Designing a minibinder for a DSP-PTPase phosphatase fusion protein

A phenylalanine in a surface loop, right beside an arginine, is the most distinctive residue of this site. The target is the DSP-PTPase phosphatase fused to NAD+ kinase domain-containing protein from unclassified Gammaproteobacteria, possibly represented here by a single domain.

Target sequence: MFEEIKNFYRISDAIATAGQPTPEQFHDIKQEGFDVVINLARHDSPDAIEDEAAIVEGLNLDYVHIPVDFTAPALSDLKRFFATMDRYRFNNIFVHCACNWRVSAFIFLYQTVRCDVPVATSVRDLHAVWQPDETWLAFIDSILKHYNIDA

Starting 70-residue minibinder: MEPSLEEILRRVREDPSPAALALAFKQVREQARRGGTEPVNAAMDELEDALARLNGRSPEERRRRRALDQ

Co-folded model of the target and the binder:
Amino acid sequence: MFEEIKNFYRISDAIATAGQPTPEQFHDIKQEGFDVVINLARHDSPDAIEDEAAIVEGLNLDYVHIPVDFTAPALSDLKRFFATMDRYRFNNIFVHCACNWRVSAFIFLYQTVRCDVPVATSVRDLHAVWQPDETWLAFIDSILKHYNIDA
Amino acid sequence: MEPSLEEILRRVREDPSPAALALAFKQVREQARRGGTEPVNAAMDELEDALARLNGRSPEERRRRRALDQ
């Protein structure tokens, strides 16, 4: 079942997020009409699939891997994510990491910074997934300041 | 029959509500996926500007933030 993917959360008609899918669950992602999978997990993340790119591309889905260090997220990772989201702005996008924690934070920043969604609105999706820890709150704050967004 | 890009944009200009914008984004995305025309990028930019205005941000602020990434 598509919605049974670990820590699944749908953002919109075009964007869904989750933790690590199993190899079989990428078939469900294809059947739901997604065009691209964006993976923010590192290779050493829990349940990481070594040949994930081959599995996804074998289903005729595009695959983008932006490995984000959970303990030290970086502006450069976020800029790569923004560029990828812009590239696929006409497509159905599935974004995952290990637990949806990195992804939900990056999506929050994307909605707030690039999509001009008010913080009070976009924070609801973030908090549906988790309450970010001190490291991720500091990262979020630094990004909002970098882009001159009032929180 | 689905509306043209011109009709989609005209409806948003007349009623820039959240519901109208959501429908317009979906319609433009659907047209782009079917073999996209060059005008779909311009249509999407106009919808993004309208959304920014709905949320109290100027298009100049939106462009300024995007320039930080170039």

Binder helices 2 and 3 meet that loop at target R89 and F90. The end of helix 3, the following loop and helix 4 gather around target D116. Residues belong to the binder unless marked as the target's, and each trial edits the parent sequence, meaning the best design so far. All structures and effects are computed, so a prediction, not an assay, decides each outcome.

Trial 1. Problem: Which direction does predicted binding move with V40I+N55Q? Solution: Sharply downward. In the parent sequence, V40 touches target F90, while N55 hydrogen-bonds to the backbone of target D116 and rests against target P118. The variant cannot be placed reliably, so its contacts cannot show which edit is responsible.

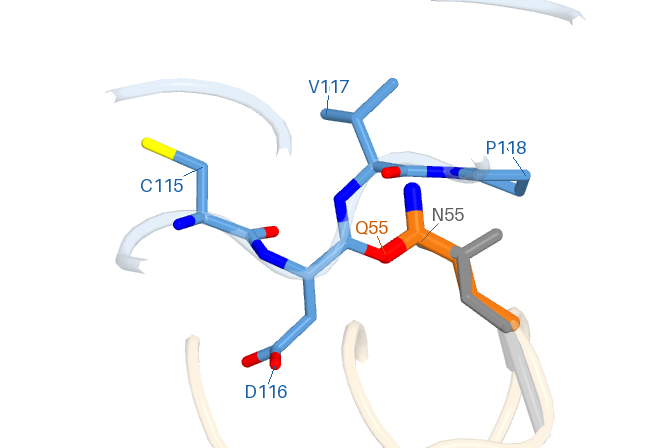
N55Q overlaid on the earlier design's pose near target D116 and P118, with the old side chain gray, the new one orange and target residues blue. Throughout, dashed lines are the polar contacts of just the one model drawn; only those that persist from model to model count as bonds in the text.

Trial 2. Problem: Would M44F tighten or loosen the modelled grip on the target? Solution: Tighten it, and the edit is carried forward. Both side chains lie against target R89 and F90 from helix 3. Since the partners are unchanged, the larger phenylalanine probably covers the same surface more fully.

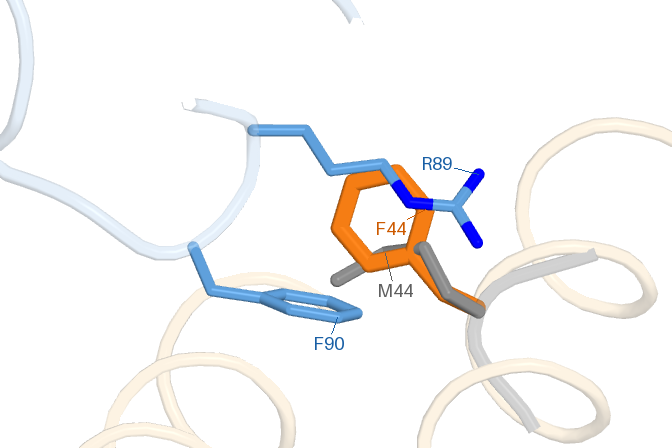
M44F beside target R89 and F90.

Trial 3. Problem: How would you describe the impact of N41Q+A52S on predicted binding? Solution: Strongly positive, most likely, and both edits join the parent sequence. In helix 3, position 41 trades a hydrogen bond to target R89 for contact with target F90. S52 keeps alanine's contact with target D116 and adds a hydrogen bond, as suits a small hydroxyl beside an aspartate. R62 also reaches target R114, while R57 loses its bond to the backbone of target T112. Neither edit can take sole credit.

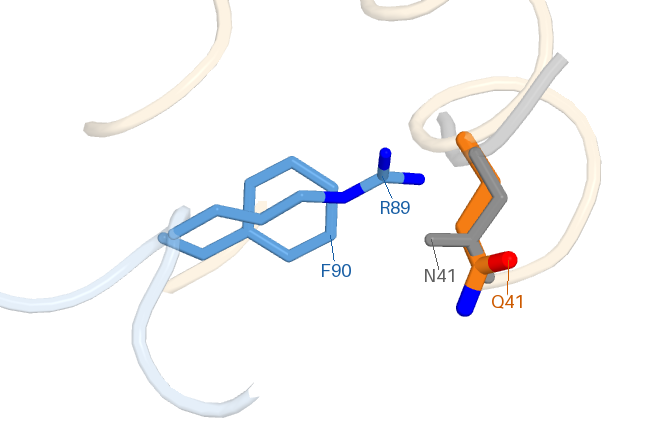
N41Q beside target R89 and F90.

Trial 4. Problem: Is it correct to say that R62N+R64H outperforms the parent sequence? Solution: No, it is predicted to underperform badly. In helix 4, the shorter N62 still touches target D116 but no longer reaches target R114, and R66 loses its salt bridge to target D86. Position 64 has no stable partner on the target before or after.

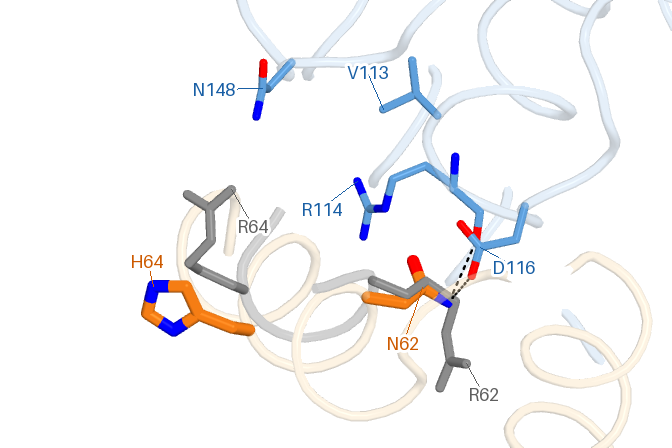
R62N+R64H with target V113, R114, D116 and N148.

Trial 5. Problem: Is R62H a gain or a loss for predicted binding, in your view? Solution: Seemingly a large loss. Histidine keeps contact with target R114 and D116, but R65 loses a hydrogen bond to the backbone of target V113, and D69 leaves target K79. Arginine's length and charge may help seat helix 4, which would also fit the result with asparagine.

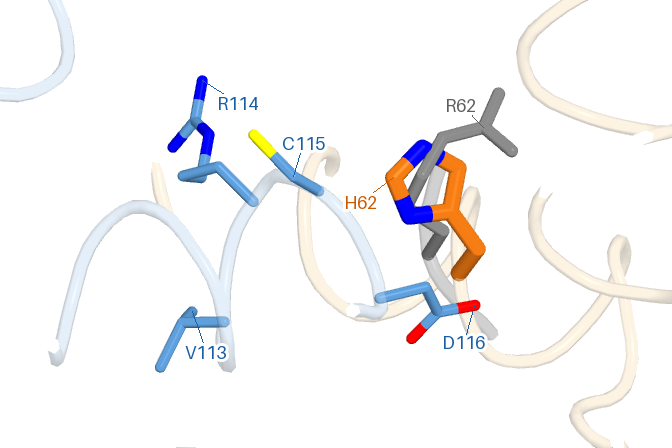
R62H with target V113 through D116.

Trial 6. Problem: Which direction does computed binding move with V40I+N55Q on the current parent sequence? Solution: Far downward again. This time I40 visibly retains contact with target F90. Q55 still touches target P118 but loses the hydrogen bond to the backbone of target D116, and K26 loses its salt bridge to target D13. Glutamine may be too long for that backbone bond, although V40I could contribute.

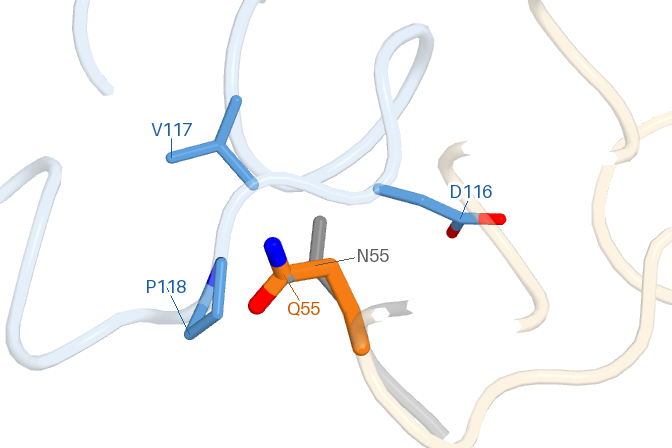
N55Q with target D116, V117 and P118.

Trial 7. Problem: Would S52E+R57E tighten or loosen the predicted grip? Solution: Loosen it greatly. S52 hydrogen-bonds to target D116, and R57 forms a salt bridge with it from the loop after helix 3. The variant finds no dependable docking position, plausibly because two new negative charges repel that aspartate.

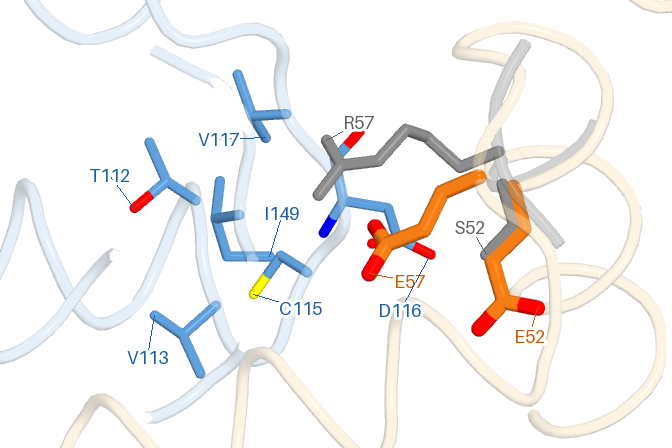
S52E+R57E overlaid on the earlier design's pose near target T112, D116 and I149.

Trial 8. Problem: What impact is R29M+L51A expected to have on binding? Solution: A very negative one, most likely. R29 in helix 2 lies against target A14 and F90, while L51 in helix 3 only grazes target C115. The variant's placement is uncertain. Losing arginine's polar tip or leucine's bulk could matter, but the two cannot be separated.

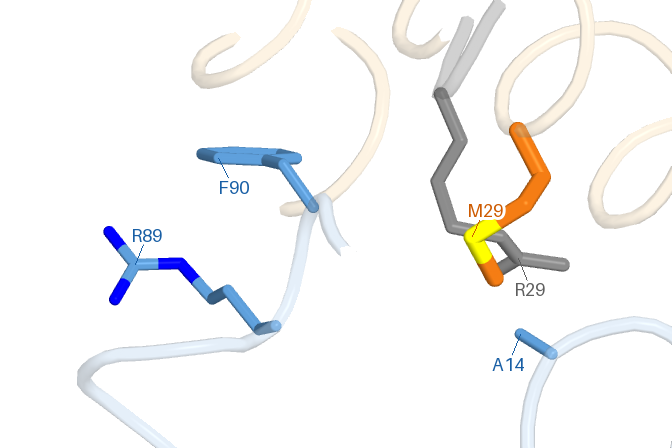
R29M with target A14, R89 and F90.

Trial 9. Problem: Is it correct to say that F44R outperforms the parent sequence? Solution: No, predicted performance is on par, and F44 stays. Arginine preserves contact with target R89 and F90 and hydrogen-bonds to the former's backbone. Q41 also gains a bond to target R89, but D45 loses its salt bridge there, and R44 brings a like charge close. These effects may cancel.

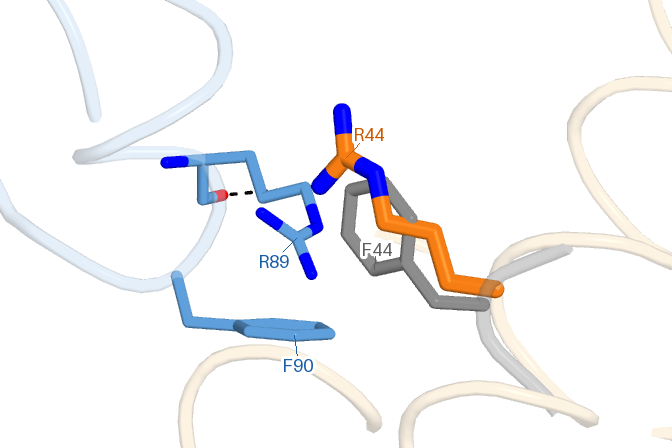
F44R beside target R89 and F90.

Trial 10. Problem: Would you call Q41T+R66W a gain or a loss for modelled binding? Solution: Seemingly a loss. Where Q41 rests on target F90, the shorter threonine only skims the loop. In helix 4, W66 lies against target D86 and R114 but cannot replace arginine's salt bridge to the aspartate, and R62 loses contact with target R114. Removing a positive charge near the target's arginines apparently does not compensate.

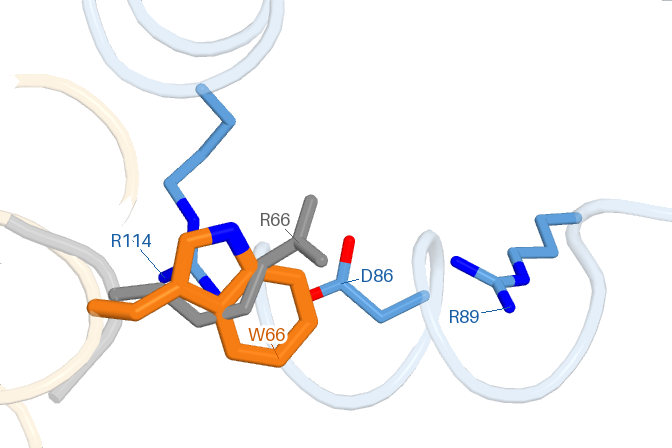
R66W with target D86, R89 and R114.

Trial 11. Problem: Which way does predicted binding move with K26I+R57E? Solution: Steeply downward. The edits remove the positive partners of two salt bridges, K26 with target D13 and R57 with target D116, and no reliable complex emerges. Both trials containing R57E fare badly, which suggests repulsion by target D116 without isolating it.

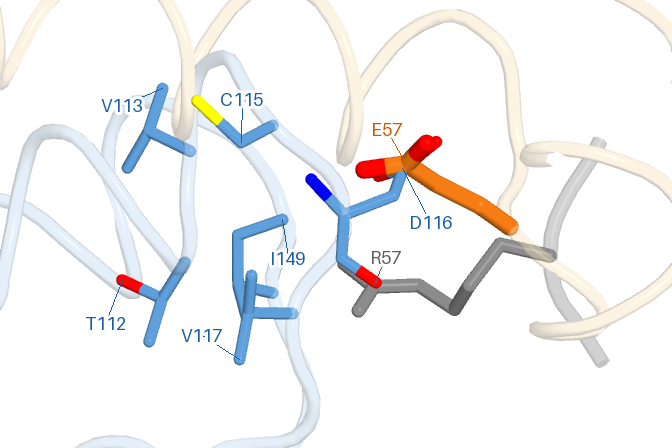
R57E overlaid on the earlier design's pose near target T112, D116 and I149.

Trial 12. Problem: Would L68V tighten or loosen the computed grip? Solution: Loosen it. Near the end of helix 4, leucine brushes target Y147, whereas valine makes no lasting contact. The distant salt bridge between K26 and target D13 also disappears. Valine's shorter reach and lower preference for helices are both possible causes.

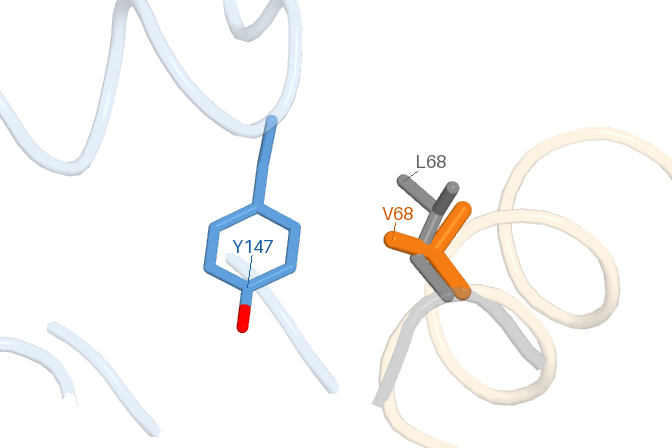
L68V beside target Y147.

Trial 13. Problem: How would you describe the impact of R64A on predicted binding? Solution: Severely negative, most likely. R64 in helix 4 has no persistent contact with the target, yet the alanine variant cannot be docked with confidence. The contacts do not explain this, and it cautions against blaming trial 4 on R62N alone.

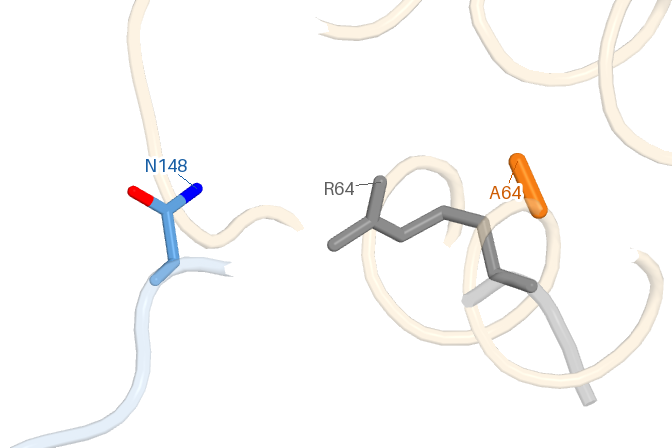
R64A with target N148.

Trial 14. Problem: Is it correct to say that F44Y+L51F outperforms the parent sequence? Solution: Yes, it is predicted to bind better, and both edits are kept. Y44 retains contact with target R89 and F90. Where leucine hardly reaches target C115, F51 settles against target V117, a hydrophobic pairing that may contribute. Elsewhere, R29 gains a hydrogen bond to target N92 and leaves target F90, while K26 loses its salt bridge.

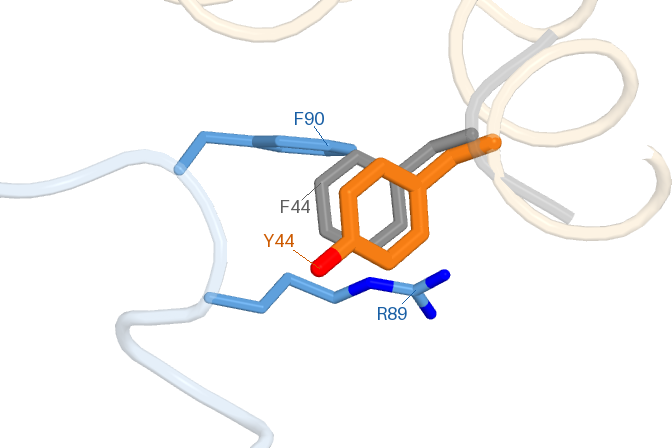
F44Y beside target R89 and F90.

Trial 15. Problem: Would you kindly tell me whether V40F+Y44K is a gain or a loss for predicted binding? Solution: Seemingly a gain, and the variant becomes the parent sequence. F40 rests on target F90, which valine only grazes, and V28 and R29 join it there. K44 keeps contact with target R89 and F90 and bonds to the former's backbone despite the like charge. K26 regains its salt bridge. Fuller enclosure of the target's ring may explain the gain, though neither edit is tested alone.

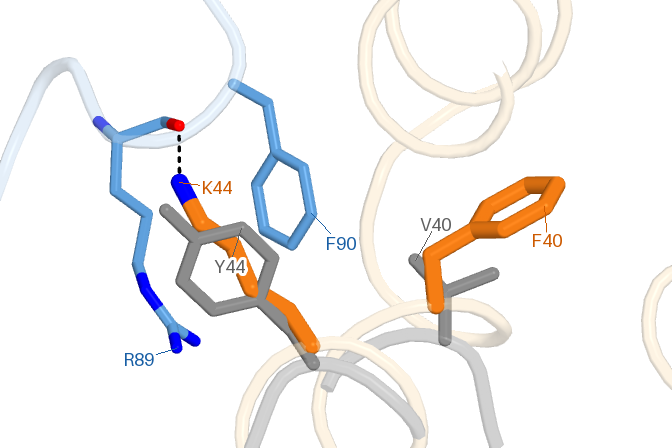
V40F+Y44K beside target R89 and F90.

Trial 16. Problem: Which direction does modelled binding move with A32L+E48L? Solution: Far downward. Position 32 in helix 2 touches target F90 either way. L48 in helix 3 replaces a salt bridge to target R89 with simple contact. F25 and L47 now reach target F90, but R33 loses its packing against target F90 and N92. The added hydrophobic contacts apparently cannot offset the lost charge pair or possible crowding by L32.

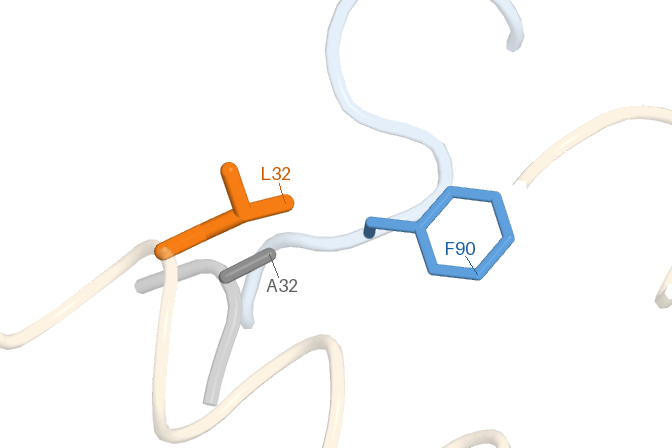
A32L beside target F90.

Trial 17. Problem: Would N55R tighten or loosen the predicted grip? Solution: Loosen it drastically. Asparagine bonds to the backbone of target D116 and touches target P118, while the arginine variant has no trustworthy placement. Together with the N55Q trials, this suggests that a short side chain's fit matters more here than a charge opposite to the aspartate's.

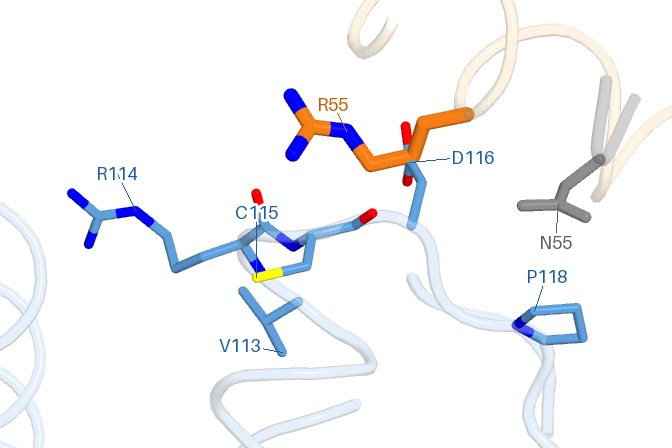
N55R overlaid on the earlier design's pose near target R114, D116 and P118.

Trial 18. Problem: How would you describe the expected impact of F40N+R66V on binding? Solution: Strongly negative, most likely. N40 loses contact with target F90, as do A32 and R33, although F25 and P39 gain it. V66 still touches target R114 but gives up the salt bridge to target D86. Both patches change, so either edit could be responsible.

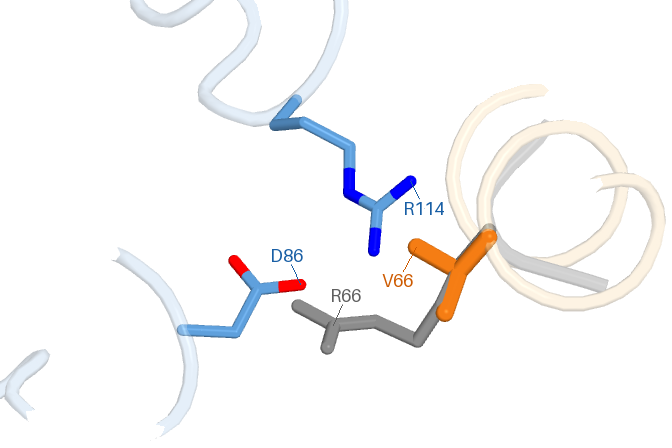
R66V with target D86 and R114.

Trial 19. Problem: Is it correct to say that K26R+F51Y outperforms the parent sequence? Solution: No, predicted binding is about level, and the edits are not kept. R26 preserves the salt bridge to target D13, and Y51 preserves contact with target D116 and V117. Retaining the charge and the ring seems sufficient.

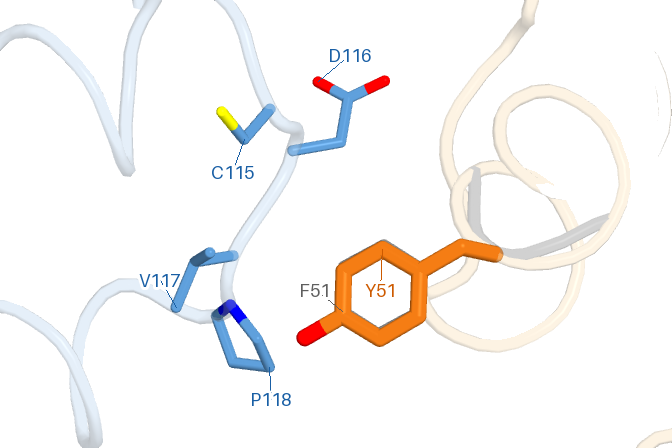
F51Y with target C115 through P118.

The best design overall comes from trial 15. It carries V40F+N41Q+M44K+L51F+A52S, has a confidently modelled interface and is predicted to bind far better than the start.

Final sequence: MEPSLEEILRRVREDPSPAALALAFKQVREQARRGGTEPFQAAKDELEDAFSRLNGRSPEERRRRRALDQ

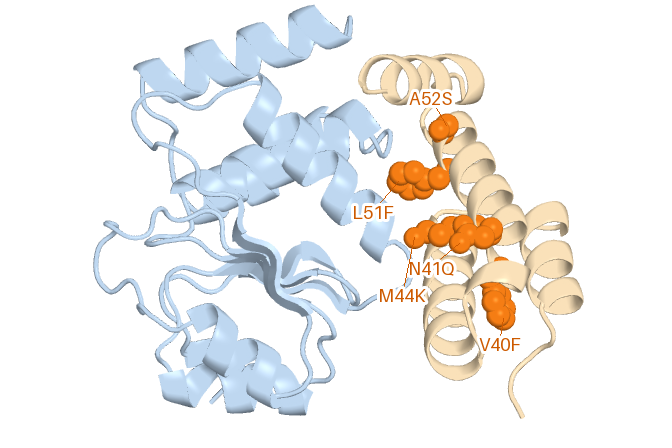
The final complex, with the target pale blue, the binder pale orange and side chains that differ from the start as orange spheres.

What does this target want from a binder? Around target F90, the predictions favor an enclosure built from aromatic F40, Q41, small A32 and their helix 2 neighbors. Position 44 takes either a ring or a long basic side chain that reaches the target's backbone, while acidic D45 and E48 pair with target R89.

Around target D116, they favor short hydrogen-bonding side chains at 52 and 55, arginines at 57, 62 and 65, and a ring at 51 against target V117. They also favor keeping a positive charge at 26 for target D13, R66 for target D86, L68 beside target Y147 and, for unclear reasons, R64.

The predictions argue against lengthening residue 55 or shortening 62, 64 or 68. Less certainly, because those edits come in pairs, they disfavor acids near target D116 and hydrophobic replacements for salt bridges.